Q: What is the target, and which sequences do we start from?

A: It is a HigA2-like helix-turn-helix domain-containing protein from Pseudomonadaceae, possibly just one domain of it. Everything said here about structure and binding is computed, not measured.

Q: Then take this as the target: MGMIEASSGNLYADLGHTDADTMQAKAQTVVAIHQAIEDQQLSLDSAARLTGISRDELLAILSGQFRDHTLSALGRMQMEIHQCTKK

And this as the starting nanobody, numbered sequentially along its chain: EVQLVESGGGLVQAGGSLRLSCAASGFGFSIFWATWYRQAPGKEREWVAAISKRGRTFYADSVKGRFTISRDNSKNTVYLQMNSLKPEDTAVYYCNVPVIDSGGNPSFYWGQGTQVTVSS

The two are predicted to dock like this:
Amino acid sequence: MGMIEASSGNLYADLGHTDADTMQAKAQTVVAIHQAIEDQQLSLDSAARLTGISRDELLAILSGQFRDHTLSALGRMQMEIHQCTKK
Amino acid sequence: EVQLVESGGGLVQAGGSLRLSCAASGFGFSIFWATWYRQAPGKEREWVAAISKRGRTFYADSVKGRFTISRDNSKNTVYLQMNSLKPEDTAVYYCNVPVIDSGGNPSFYWGQGTQVTVSS
Repeated sequence: MGMIEASSGNLYADLGHTDADTMQAKAQTVVAIHQAIEDQQLSLDSAARLTGISRDELLAILSGQFRDHTLSALGRMQMEIHQCTKK
Repeated sequence: EVQLVESGGGLVQAGGSLRLSCAASGFGFSIFWATWYRQAPGKEREWVAAISKRGRTFYADSVKGRFTISRDNSKNTVYLQMNSLKPEDTAVYYCNVPVIDSGGNPSFYWGQGTQVTVSS
């Protein structure tokens, strides 16, 4: 049965979201943003400044409220945080 | 399957204290970040506090100095100690935990919510 594999790989599909593959990719990008903030020991204010969004918007994204952000926008945020230590 | 259970809500007079708990259960998962949110009737959900894997803590300005988030990794549990409660703190409080499986696949789980009511 392929249902065991499907249920273990994508929570959004298990909940019936029609955009499940896109939401899973966004979730992976957001986890990378979490890691970058932690690895660079950034304050939430500094991370928000680097990504050009408000602190409240960043916190919503970090908490899983990222459906309204495109995958490319989230990827840019990750890159901007990653590049804060480079010139 | 991962389950999140919030507890510790209730009715309290202004100036009082409550301690919320969010317990996670499941095999093969690790709690990366944990976050508390709240939603009052007729209002948008509002972020309250977060704690990182390494224990760094973050607070909304409206609760800073009154609320303390902590974690007990041995119990997969996150706590929110709420002191000096105000009627404006009345809301359903939710925990949110990104869980990452051994393959690196993230899922964002929400608890059922626990009601906090602060009377004046």

Where does it sit?

A: On a mostly helical surface. The binder's CDR3 lies around target Val31, CDR1 meets target His34, CDR2 faces target Glu38, and the framework reaches target Leu59 and Ser63. The best design so far is our baseline.

Q: What happens with R54S in CDR2, plus P106G and F108H in CDR3?

A: The mutant ranks far worse and is dropped. Binder Arg54 had a salt bridge to target Glu38, while Pro106 and Phe108 covered a largely nonpolar patch around target Val31. No reliable pose emerges now, and no single swap can be blamed.

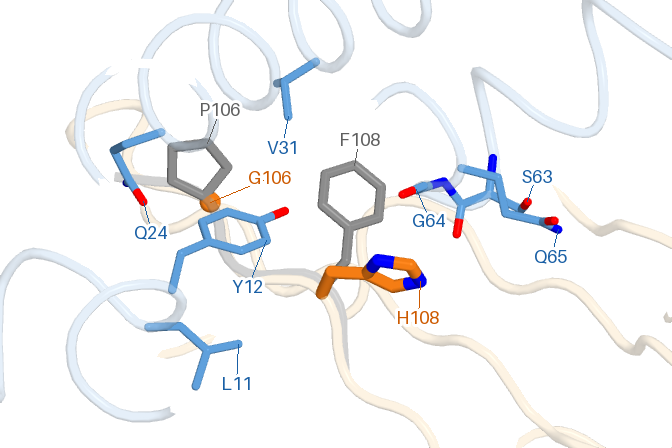
F108H and P106G, overlaid on the earlier pose near target Val31, Ser63 and Gly64, with old side chains gray, new ones orange and target residues blue. Throughout, dashed lines are the polar contacts of just the one model drawn; a bond that most other predictions lack is treated as absent in the text.

Q: And S30T in CDR1, with F58Y and Y59G in CDR2?

A: Predicted binding is stronger, making this the baseline. Binder position 30 has no steady contact either way, and Tyr58 rests on target Leu44 as phenylalanine did. Binder Gly104 gains a backbone hydrogen bond to target Gln28, but position 59 loses one to target Arg55, and the salt bridges to target Glu38 disappear. These contacts don't readily explain the gain.

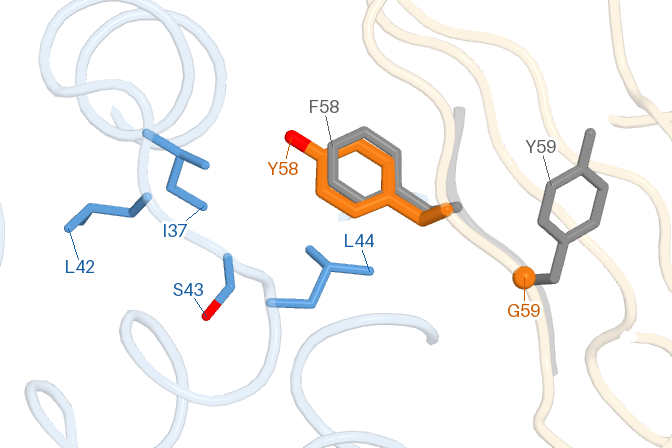
F58Y and Y59G beside target Leu42, Ser43 and Leu44.

Q: What about P98L in CDR3?

A: The modelled interface improves, and the swap is kept. Proline only grazed target Leu62, whereas leucine packs against target Val31 and His34. Its longer nonpolar side chain probably fills space that proline cannot reach.

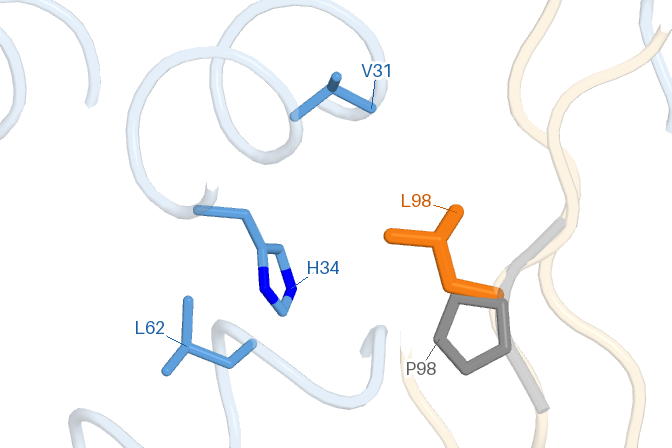
P98L with target Val31, His34 and Leu62.

Q: Y109D, also in CDR3?

A: It is predicted to be neutral, so the baseline stands. Tyrosine lay against target Leu11 and aspartate finds no steady partner, suggesting that this packing contributes little.

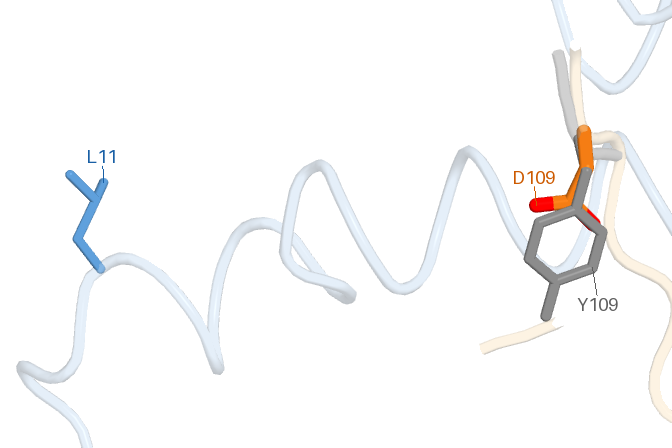
Y109D near target Leu11.

Q: How does P106E fare in that loop?

A: Predicted binding is far weaker, and the swap is discarded. Glutamate still touches target Gln28 and Val31, but loses proline's packing on target Ala27 and its backbone hydrogen bond to target Gln24. Binder Asn105 and Ser107 lose packing too. Proline's rigid ring may shape the loop, and a charge probably suits this patch poorly.

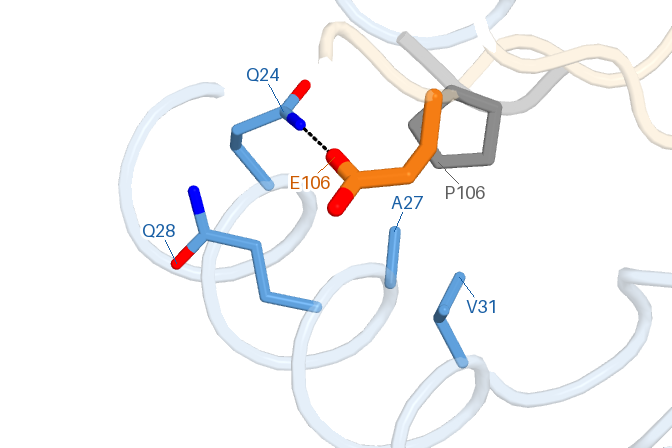
P106E against target Gln24, Ala27, Gln28 and Val31.

Q: And S52P in CDR2?

A: It ranks about the same and is not kept. Serine's hydrogen bond to target Glu38 goes, as proline has no hydroxyl. Binder Tyr58 gains contacts with target Leu42 and Ser43, which may compensate.

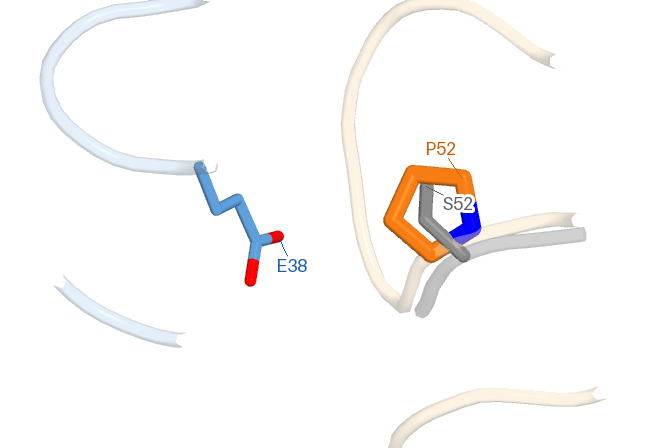
S52P beside target Glu38.

Q: What does Y58F, restoring the original CDR2 residue, do?

A: This mutant is predicted to bind better and becomes the baseline. Both rings pack on target Leu44, so the contacts don't show why. Plausibly, a ring without a hydroxyl better suits that nonpolar neighbor.

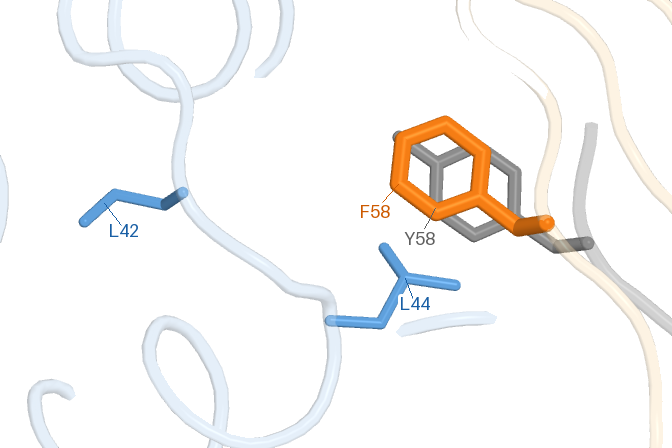
Y58F with target Leu42 and Leu44.

Q: What about P106Y in CDR3?

A: The modelled interface deteriorates, so proline stays. Tyrosine keeps target Val31 and makes a backbone hydrogen bond to target Gln24, but gives up packing on target Ala27 and Gln28. Binder Ile100 and Gly104 lose contacts too, again suggesting a disturbed loop.

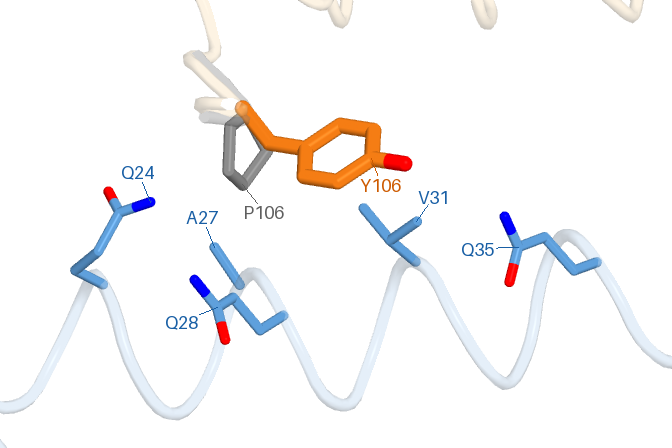
P106Y near target Gln24, Ala27, Gln28 and Val31.

Q: R54K, in CDR2?

A: The ranking is essentially unchanged, as is the baseline. Lysine keeps arginine's packing and backbone hydrogen bond with target Glu38. It lacks the baseline's salt bridge to target Asp39, which therefore seems dispensable.

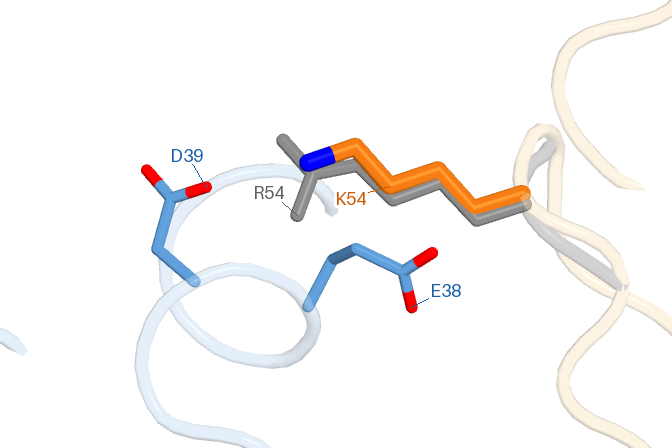
R54K beside target Glu38 and Asp39.

Q: And S52H together with R56H, both in CDR2?

A: The pair ranks far worse and is set aside. Binder His52 packs on target Glu38 instead of hydrogen bonding to it. Binder His56 bonds to that glutamate, but loses arginine's salt bridge there and its hydrogen bond to the backbone of target Leu42. The pose shifts, perhaps because the mostly uncharged rings crowd Glu38.

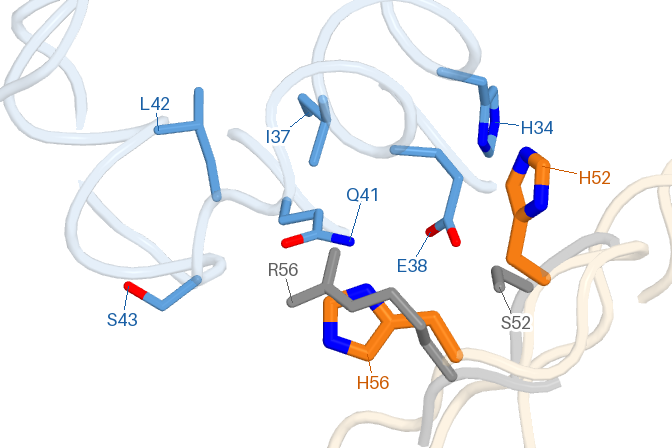
R56H and S52H around target Glu38, Gln41 and Leu42.

Q: How about R54S in CDR2 with G104L in CDR3?

A: Together they are predicted to be neutral, and neither is adopted. Binder Ser54 hydrogen bonds to target Glu38, though arginine's packing and salt bridge are gone. Binder Leu104 retains glycine's backbone bond to target Gln28. This suggests R54S was not the main trouble in the first mutant, although the background differs.

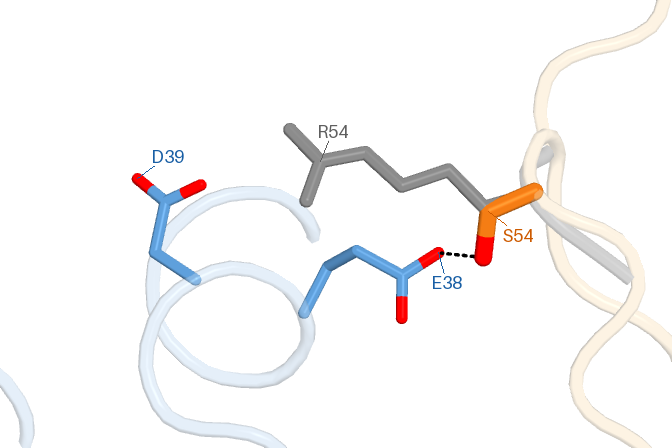
R54S near target Glu38 and Asp39.

Q: What of R54L in CDR2, with I100F and P106I in CDR3?

A: This mutant is predicted to bind worse, so the baseline holds. Binder Leu54 keeps only packing on target Glu38, and Phe100 loses isoleucine's contact with target Val31. Binder Ile106 touches the same residues as proline, though it cannot constrain the backbone in the same way. Any of these could contribute.

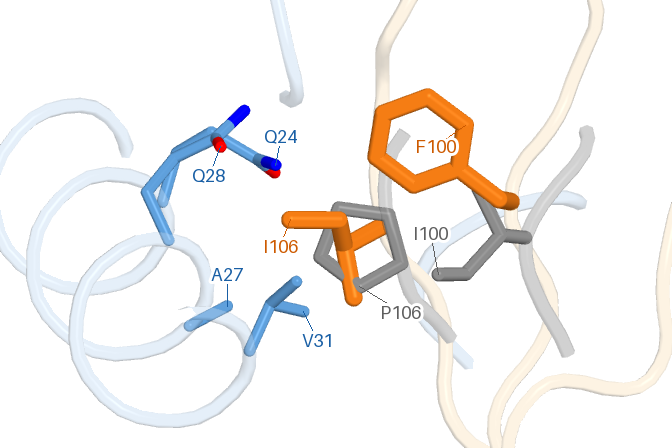
P106I and I100F near target Ala27, Gln28 and Val31.

Q: F32V, in CDR1?

A: Predicted binding hardly changes, and phenylalanine stays. Its ring packed on target Val31 and His34, while the smaller valine just brushes His34. Binder Leu98 may cover that surface well enough.

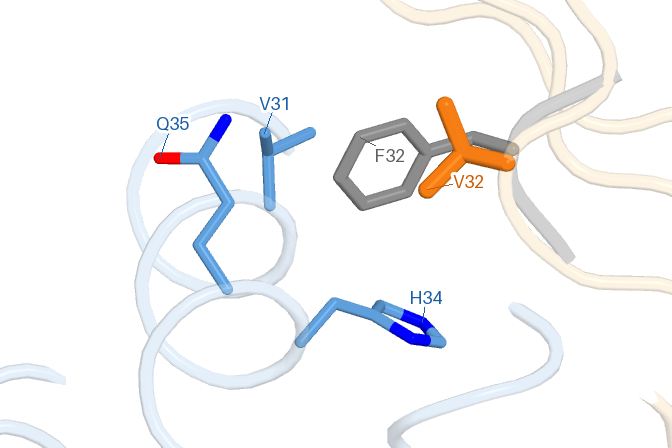
F32V with target Val31, His34 and Gln35.

Q: And T35L in CDR1 with P106H in CDR3?

A: The combination is predicted to be deleterious and is left behind. Binder position 35 trades a faint touch on target Ser63 for one on target Leu59, and binder Tyr37 loses its hydrogen bond to Ser63. Binder His106 keeps target Val31 but loses Ala27 and Gln28. That resembles the tyrosine mutant, though Leu35 may share the blame.

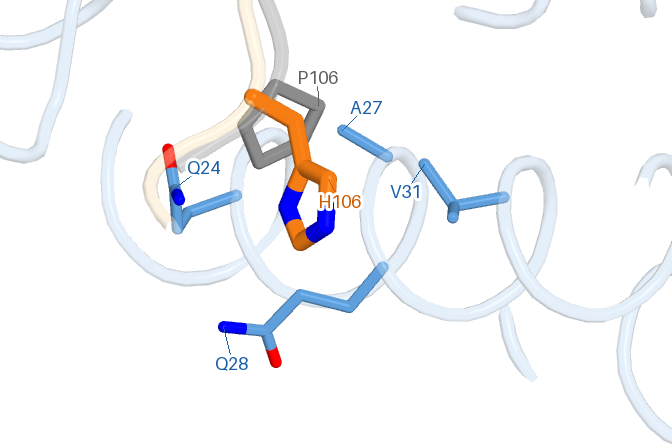
P106H against target Gln24, Ala27, Gln28 and Val31.

Q: What does R56K do in CDR2?

A: It ranks worse, so arginine remains. Lysine preserves the hydrogen bond to the backbone of target Leu42, but loses the salt bridge to target Glu38 and the packing on Glu38 and Gln41. Arginine's broad, flat tip probably spans these partners in a way that charge alone cannot.

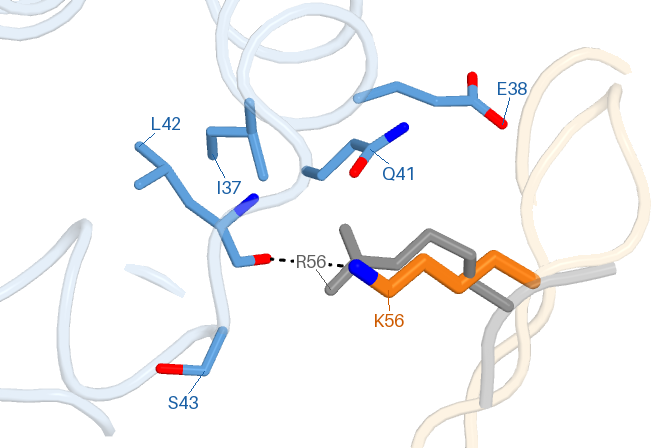
R56K among target Glu38, Gln41 and Leu42.

Q: And K53R, in the same loop?

A: The modelled interface is about as good as before, and the swap is not retained. Either side chain only skims target Glu38, so there is little to change.

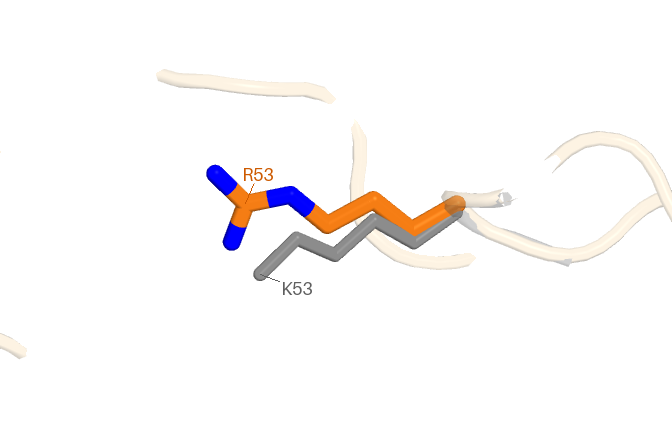
K53R, with no target residue close enough to be drawn.

Q: How do T35K in CDR1 and D101E in CDR3 fare?

A: Predicted binding is stronger, and both join the baseline. Where threonine scarcely met target Ser63, binder Lys35 hydrogen bonds to target His34 and the backbone of target Leu62, and packs on Leu62 as binder Trp33 leaves it. Binder Glu101 merely brushes target Ser7, where aspartate had no steady contact. Lysine's reach is the likelier cause, but no mutant isolates it.

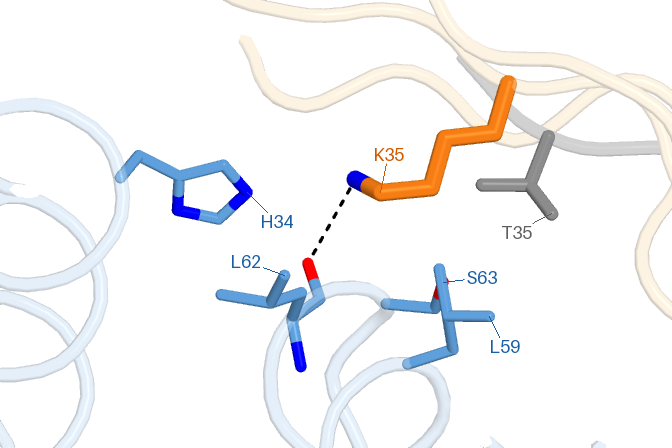
T35K with target His34, Leu59, Leu62 and Ser63.

Q: Which design is best overall?

A: That one, carrying S30T, T35K, Y59G, P98L and D101E. It ranks far better than the start, with a confidently predicted interface.

Its sequence is: EVQLVESGGGLVQAGGSLRLSCAASGFGFTIFWAKWYRQAPGKEREWVAAISKRGRTFGADSVKGRFTISRDNSKNTVYLQMNSLKPEDTAVYYCNVLVIESGGNPSFYWGQGTQVTVSS

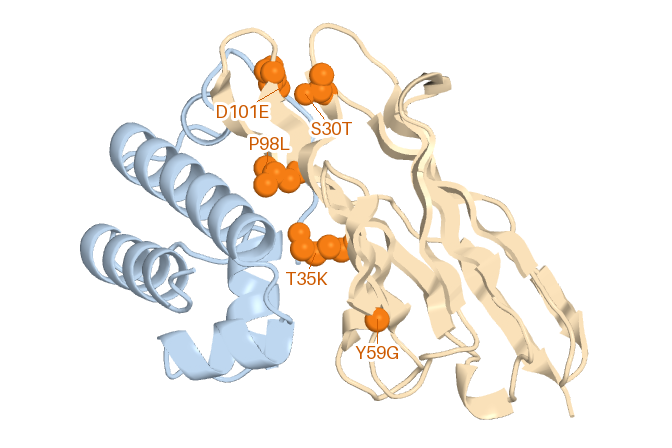
The final complex, with the target pale blue, the binder pale orange and side chains that differ from the start as orange spheres.

Q: So what does this target want from a binder?

A: The predictions favor nonpolar cover around target Val31, from binder Leu98, Ile100 and Pro106, with binder Phe108 nearby on target Val30 and Phe66. They favor binder Phe58 over tyrosine against target Leu44, and Arg56 over lysine beside target Gln41 and Leu42, although its salt bridge is absent from the final model.

Near target His34, Leu62 and Ser63, the best model uses hydrogen bonding side chains: binder Lys35, Tyr37 and Asn96, the last two never varied. Binder positions 32, 53, 54 and 109 tolerate some change. The predictions argue against paired histidines at binder positions 52 and 56, and against replacing binder Pro106, since every mutant lacking it ranks worse.